# Mutating a minibinder against a Cytophagales glycosyl transferase

The binder covered a mostly helical surface, with both nonpolar and charged side chains, on a glycosyl transferase family 1 domain-containing protein from Cytophagales.

Target sequence: MPIAPLLKKYAIQQRYFISPNQFWIHKNHSIILEALAQMLKENHSLDFEVVFTGKEFDFRSPDYTTHLKNYVEQNGLSPYVKFLGFIDRKEQLQLMNHALAIIQPSLFEGWSTVVEDAKAMNQFLLVSDIPVHREQLKQQAYFFNPQESQDLINLLLRYLDEMPTKQGQSYHVSIEQFARNFLSIIRFK

The starting design was a 65-residue minibinder with two helices joined by a loop.

Starting sequence: MLSREERLLRRLERLMGRLSALAERIRERQVERGEPITEEDVQAIVSVAREIFSVKRKYIQEVVQ

Predicted complex (target, then binder):
């Protein structure tokens, strides 16, 4: 699937990071927006965009996405942030593959499918430093404190300066740990 | 005639169904009899999951190349 028509379709005009999470509050989209707002204030402009994909409504937190979009408007982030909503899976995978890196800022995960998809396509990740991410990722990742937007700023700047090579050695999944995490969820029901 | 991508996606869907069915049998045994999750249960999930992750990787690589 060619990338150029897809970038045009979604009006992505610059190099970009992507965060492909459903809009649940624990996915912590806010830390990305806070980081961008601070960078914009310090630098007057950004030479990249951040793309969000995922279902934008969650009954349990119905105002969450609206609050994120209001933050974007209030902080002048509209030129740099795209909310694509729920998009075709193959389009999402292509956007993930052509991104600078994937940002996964979650406060909590059982087993992150975003991380596993990124590993399968040999993509680089900027991820929150939580135990499950440390278990899922052995290579091609920078870790940040999900409570500290400055950590994410530092990793964004480091990534843009270094532009690390995306050469995975071998594909690895901690399948036994996946199975135990999967079964621990079943036990509560 | 199905493409490689479509064959991989259909296989992935079948494997996810197998995982779901296995998980439901384990959960029912816990609920009905109060039995703990065993190492045999873990290894049954591992067996299906290994195939799932292998096929998912191939599917993703087929889509993004």
């Amino acid at each position: 699937m060619p990338i150029a028509p897809l970038l045009k379709k979604y009006a992505i005009q610059q190099r970009y990071f992507i965060s492909p999470n459903q809009f649940w509050i624990h996915k912590n989209h806010s830390i990305i927006l806070e980081a961008l707002a601070q960078m914009l204030k310090e630098n007057h402009s950004l030479d990249f965009e951040v793309v969000f994909t995922g279902k934008e409504f969650d009954f349990r937190s119905p105002d969450y996405t609206t609050h994120l979009k209001n933050y974007v408007e209030q902080n002048g982030l509209s030129p740099y942030v795209k909310f694509l909503g729920f998009i075709d899976r193959k389009e999402q995978l292509q956007l993930m593959n052509h991104a600078l890196a994937i940002i996964q800022p979650s406060l909590f995960e059982g087993w992150s499918t975003v991380v596993e998809d990124a590993k399968a396509m040999n993509q680089f990740l900027l991820v929150s430093d939580i135990p499950v991410h440390r278990e899922q990722l052995k290579q091609q990742a920078y870790f940040f404190n999900p409570q500290e937007s400055q950590d994410l700023i530092n990793l964004l700047l480091r990534y843009l300066d270094e532009m690390p090579t995306k050469q995975g050695q071998s594909y690895h999944v901690s399948i036994e740990q996946f199975a135990r995490n999967f079964l621990s969820i079943i036990r509560f029901k | 005639m199905l493409s490689r991508e479509e064959r991989l996606l259909r296989r992935l869907e079948r494997l996810m169904g197998r995982l779901s069915a296995l998980a439901e049998r384990i959960r029912e045994r816990q609920v009905e009899r109060g039995e703990p999750i065993t190492e045999e249960d873990v290894q049954a999930i591992v067996s299906v999951a290994r195939e799932i992750f292998s096929v998912k990787r191939k599917y993703i690589q087929e889509v993004v190349q």

All structures and outcomes described here were computed predictions about the interface, and none was measured. Each mutant was made from, and compared with, the best design up to that point, called the working design.

## 1. L19S/Q43L/Q65F

What L19S/Q43L/Q65F did was sharply reduce predicted binding, so the starting design stayed. L19, in helix 1, had rested against target F182, while Q43 in helix 2 and the terminal Q65 had only grazed the target. Polar serine may have removed a useful hydrophobic contact, but the mutant could not be placed reliably on the target, and no mutation could be blamed individually.

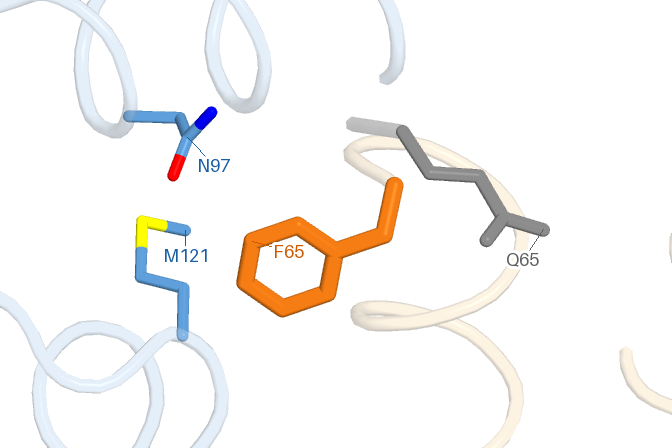
Q65F is shown with target N97 and M121, with the old side chain in gray, the new one in orange and target residues in blue. Only one of the repeated predictions is pictured each time, with dashes for its possible hydrogen bonds; some don't hold up in repeat predictions, and the text doesn't count them.

## 2. R57Y

The R57Y substitution enhanced predicted affinity and was carried forward. Both side chains lay against target A120 and Y171 from helix 2. With the partners unchanged, a plausible explanation is that a rigid aromatic ring suited their methyl group and ring better than flexible, charged arginine did.

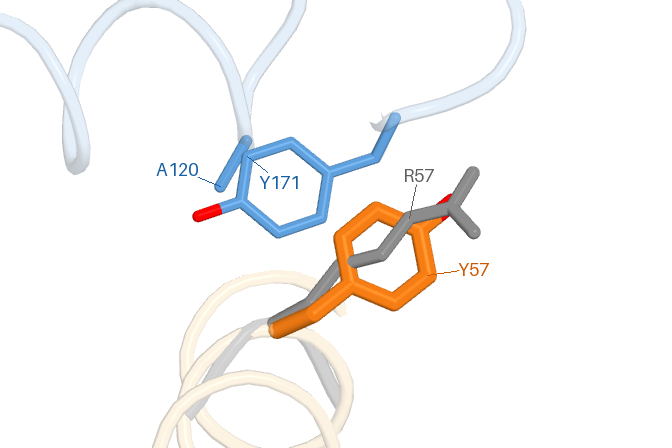
R57Y is shown with target A120 and Y171.

## 3. F53H

In comparison to the working design, the binder carrying F53H showed a large loss of predicted affinity and was dropped. F53, in helix 2, had contacted target E116, V173 and F178. Histidine kept V173 and reached target I175 but lost the other two, suggesting that its smaller, more polar ring filled this largely hydrophobic site poorly.

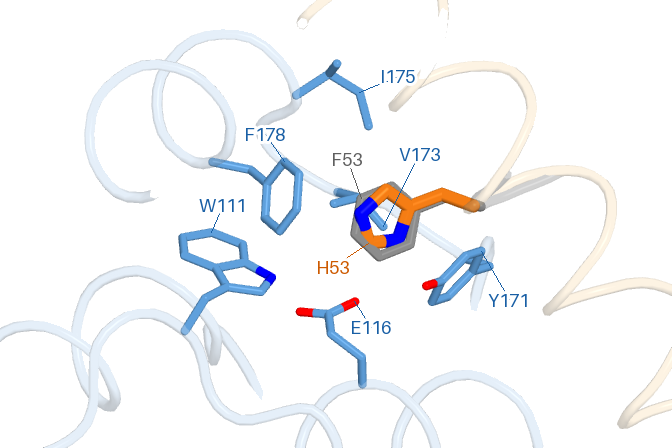
F53H is shown among target residues including E116, V173, I175 and F178.

## 4. I45W

Following I45W, the modelled complex was far less stable, and isoleucine stayed. I45, in helix 2, had sat against target A179, F182 and L183. Tryptophan added target F178, but binder L19 and I26 lost their respective contacts with F182 and L183. The bulky ring probably crowded helix 1 away from this shared patch.

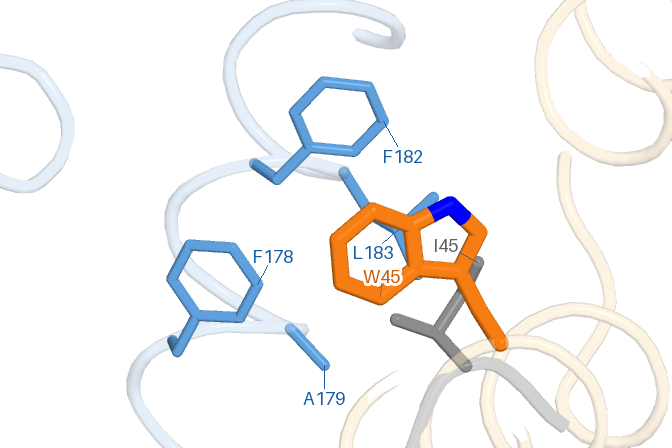
I45W is shown with target F178, A179, F182 and L183.

## 5. F53I

What F53I did, basically, was cut predicted binding sharply, and it was discarded. Isoleucine touched target Y171, V173 and I175 but, like histidine, lost E116 and F178. Hydrophobicity alone was apparently no substitute for the reach and flat shape of phenylalanine.

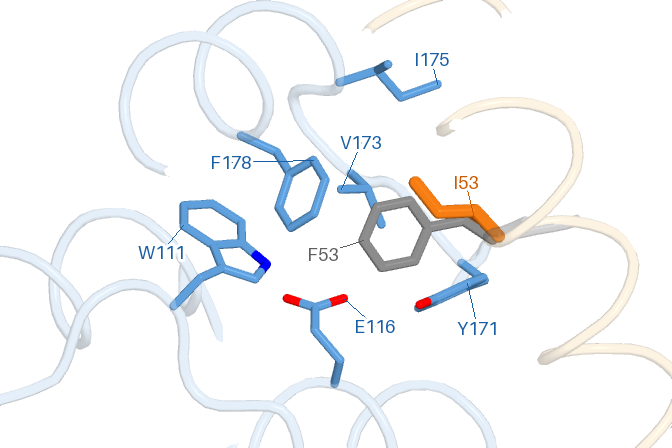
F53I is shown among target residues including E116, Y171, V173, I175 and F178.

## 6. K56Y

The K56Y substitution was roughly neutral for predicted affinity and was not kept. K56, in helix 2, had formed a salt bridge with target D117. Tyrosine instead hydrogen-bonded to that residue's side chain and backbone and also leaned on target E116 and Y171, while binder I60 lost contact with D117. The gains seemed to balance the losses.

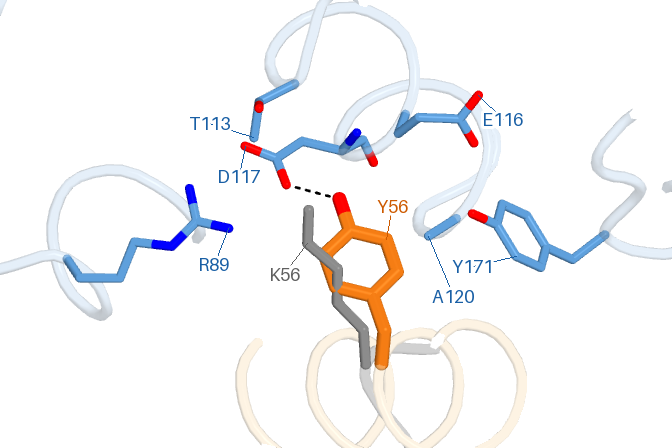
K56Y is shown among target residues including E116, D117 and Y171.

## 7. A23G/S47R/Y57R

Compared with the working design, the binder carrying A23G/S47R/Y57R showed little change in predicted affinity and was set aside. Glycine loosened the contact of helix 1 with target F182, position 47 in helix 2 had no lasting partner either way, and arginine kept tyrosine's partners, target A120 and Y171.

Elsewhere, binder L19 and I37 gained contacts with target F178 and R187, respectively, while binder Q61 lost its hydrogen bond to the A120 backbone. The other changes may have offset the return to arginine, but the effects could not be separated.

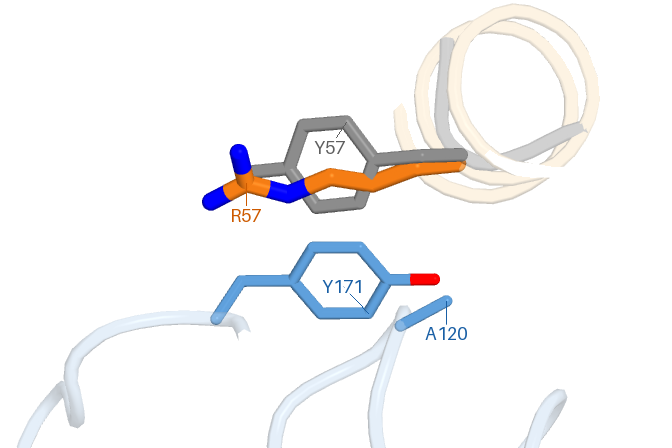
Y57R is shown with target A120 and Y171.

## 8. V46A

Following V46A, the modelled complex was more stable, and the mutation joined R57Y in the working design. V46, in helix 2, had pressed against target I175 and E176, whereas alanine only brushed I175 and A179. However, binder Q43 gained a hydrogen bond to E176, and binder F53 reached I175. The smaller side chain may have let its neighbors settle closer to the target.

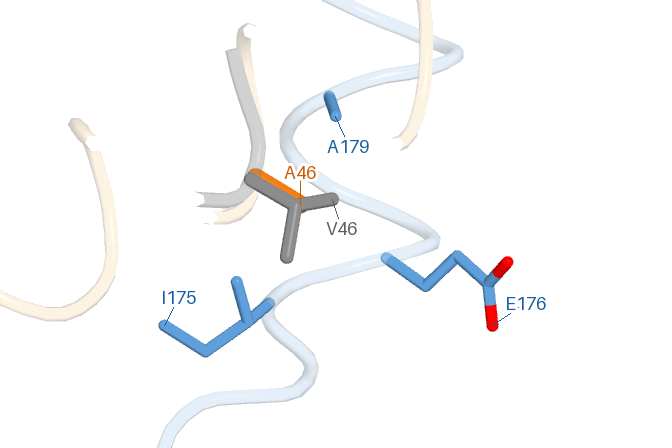
V46A is shown with target I175, E176 and A179.

## 9. F53A

What F53A did was greatly weaken predicted binding, so phenylalanine stayed. Of its target partners E116, V173, I175 and F178, alanine retained only V173. Histidine, isoleucine and alanine had all lost E116 and F178, suggesting that spanning those residues was central to the ring's contribution.

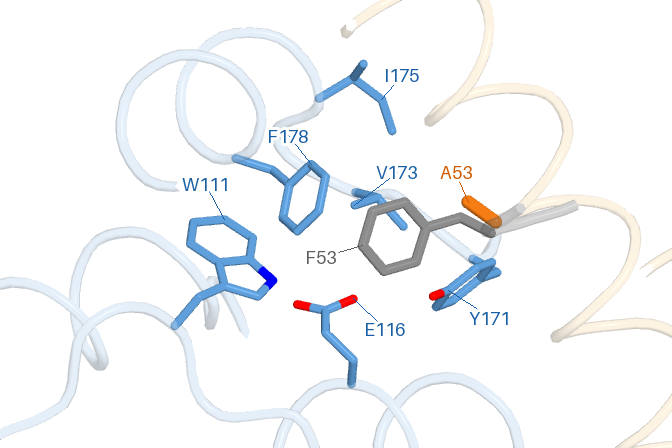
F53A is shown among target residues including E116, V173, I175 and F178.

## 10. L9Y

The L9Y substitution was essentially neutral with respect to predicted affinity and was not adopted. Neither side chain at this helix 1 position touched the target consistently. Binder I26 picked up a contact with target I186, without evident benefit.

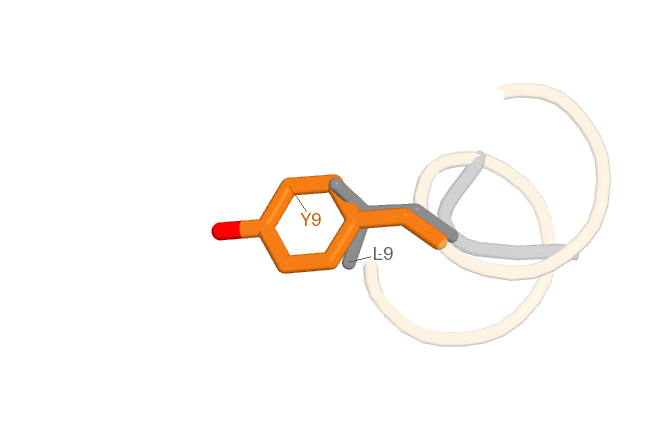
L9Y is shown with no target residue near enough to draw.

## 11. E5V/D41G/V63N

Relative to the working design, the binder carrying E5V/D41G/V63N lost predicted affinity and was rejected. E5V, in helix 1, removed a salt bridge with target K90. In helix 2, position 41 still only skimmed target L183, and N63 preserved valine's contacts with target K90 and L93 and its backbone hydrogen bond to Q94.

The lost charge pair was a plausible cause. However, glycine tends to destabilize helices and asparagine is more polar than valine, so either could have contributed.

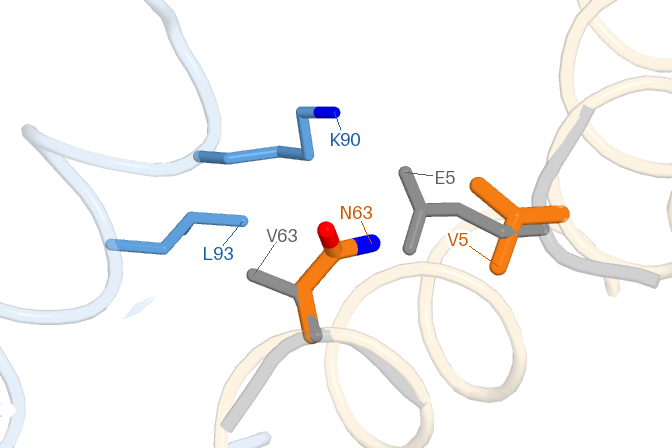
V63N and E5V are shown with target K90 and L93.

## 12. S20A

Following S20A, the modelled complex was about equally stable, and the working design was unchanged. Alanine generally favors helices more than serine does, but neither residue engaged the target steadily from this spot in helix 1.

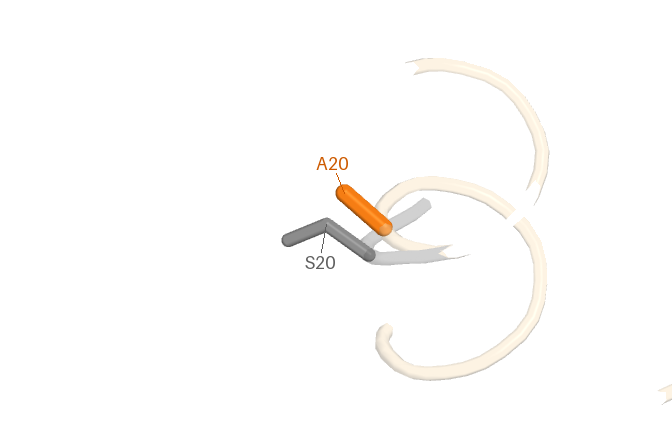
S20A is shown with no target residue within drawing distance.

## 13. V42L/A49L/Q61W

What V42L/A49L/Q61W did was reduce predicted binding by a wide margin, and it was dropped. All three mutations enlarged helix 2 side chains while keeping their old contacts. On the target, L42 added E176, A179 and L183 to R180, L49 added A179 to F178, and W61 added M121 to its hydrogen bond with the A120 backbone.

Meanwhile, binder E39 lost its salt bridge with target R180, and binder I60 and V64 lost target A120 and M121, respectively. The combined bulk probably disturbed how the helix sat, though no single mutation was isolated.

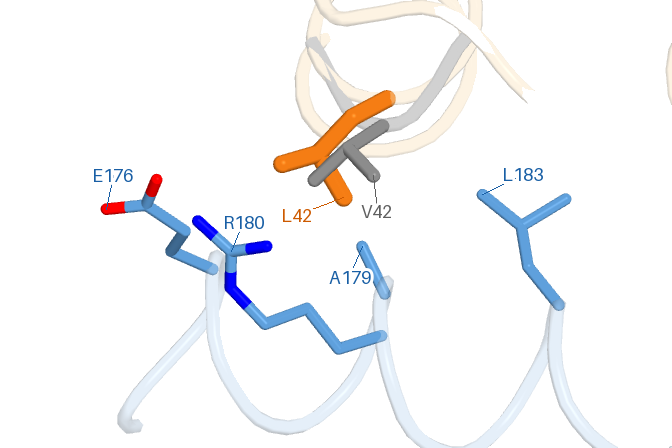
V42L is shown with target E176, A179, R180 and L183.

## 14. S20A/Q30V/V64I

The S20A/Q30V/V64I substitutions enhanced predicted affinity, and all were carried forward. In helix 1, Q30 had scarcely reached target R187, whereas V30 and its neighbor V31 both settled against it, perhaps using arginine's nonpolar stem. At the end of helix 2, I64 kept valine's target partners L93, N97 and M121, possibly filling the space better.

A20 had no consistent partner and had been neutral alone. The gain therefore probably came from Q30V, V64I or both.

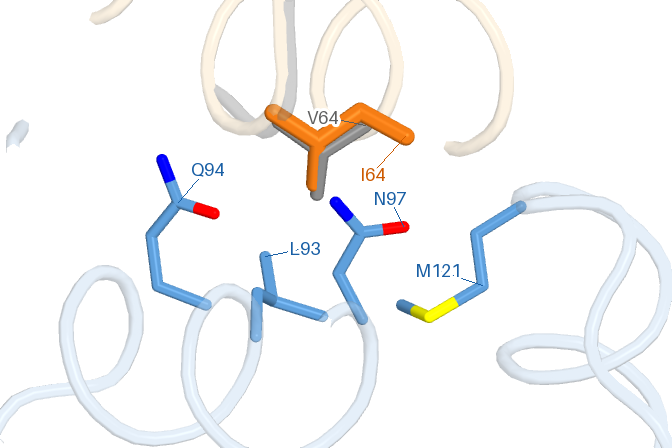
V64I is shown with target L93, Q94, N97 and M121.

## 15. Y57H

In comparison to the working design, the binder carrying Y57H showed no appreciable change in predicted affinity, so tyrosine stayed. Histidine maintained the contacts with target A120 and Y171, although binder Y59 lost target L93. Either flat ring apparently served at this position.

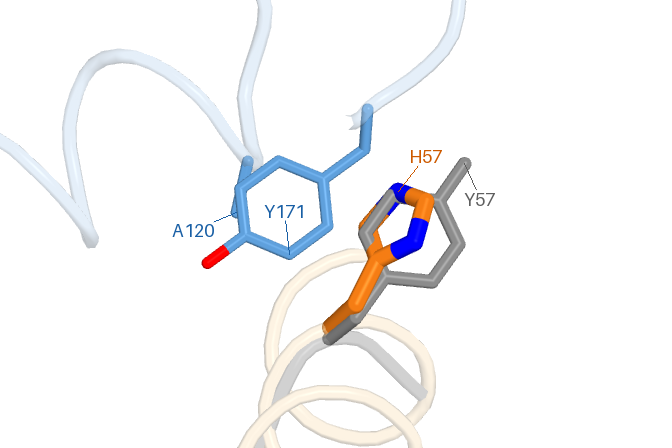
Y57H is shown with target A120 and Y171.

## The final design and what the target wants

The best design carried S20A/Q30V/V46A/R57Y/V64I. It was predicted to bind far better than the starting design, with a confidently modelled interface.

Final sequence: MLSREERLLRRLERLMGRLAALAERIRERVVERGEPITEEDVQAIASVAREIFSVKYKYIQEVIQ

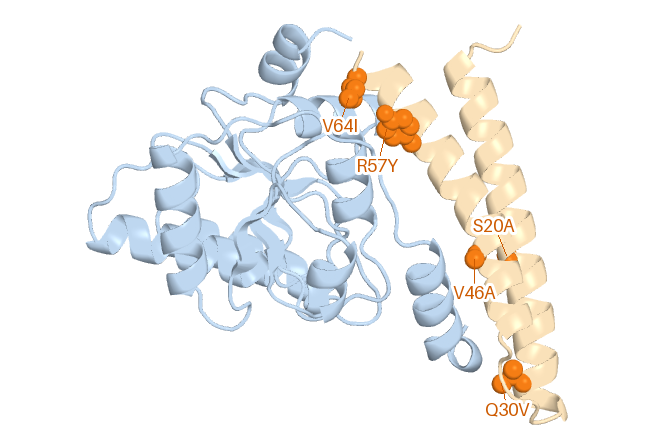
The whole final complex is shown with the target in pale blue, the binder in pale orange and side chains that differ from the start as orange spheres.

The predictions favored phenylalanine at binder position 53, reaching target E116 and F178, and every replacement tried was very costly. They also favored moderately sized nonpolar side chains, with binder L19, I26 and I45 sharing the patch around target F182 and L183. Small alanine was preferred to valine at position 46, and a ring, tyrosine or histidine, suited position 57.

Support for V30 beside target R187, I64 beside target L93 and M121, and acidic E5 and E39 opposite target K90 and R180 came only from combined mutations. Position 56 could engage target D117 with either lysine or tyrosine, and single changes away from the interface, at 9 and 20, made little difference.

Besides replacing F53, the main thing to avoid was extra bulk at position 45, or at 42, 49 and 61 together. In the models, those larger side chains gained contacts of their own while other binder residues lost theirs.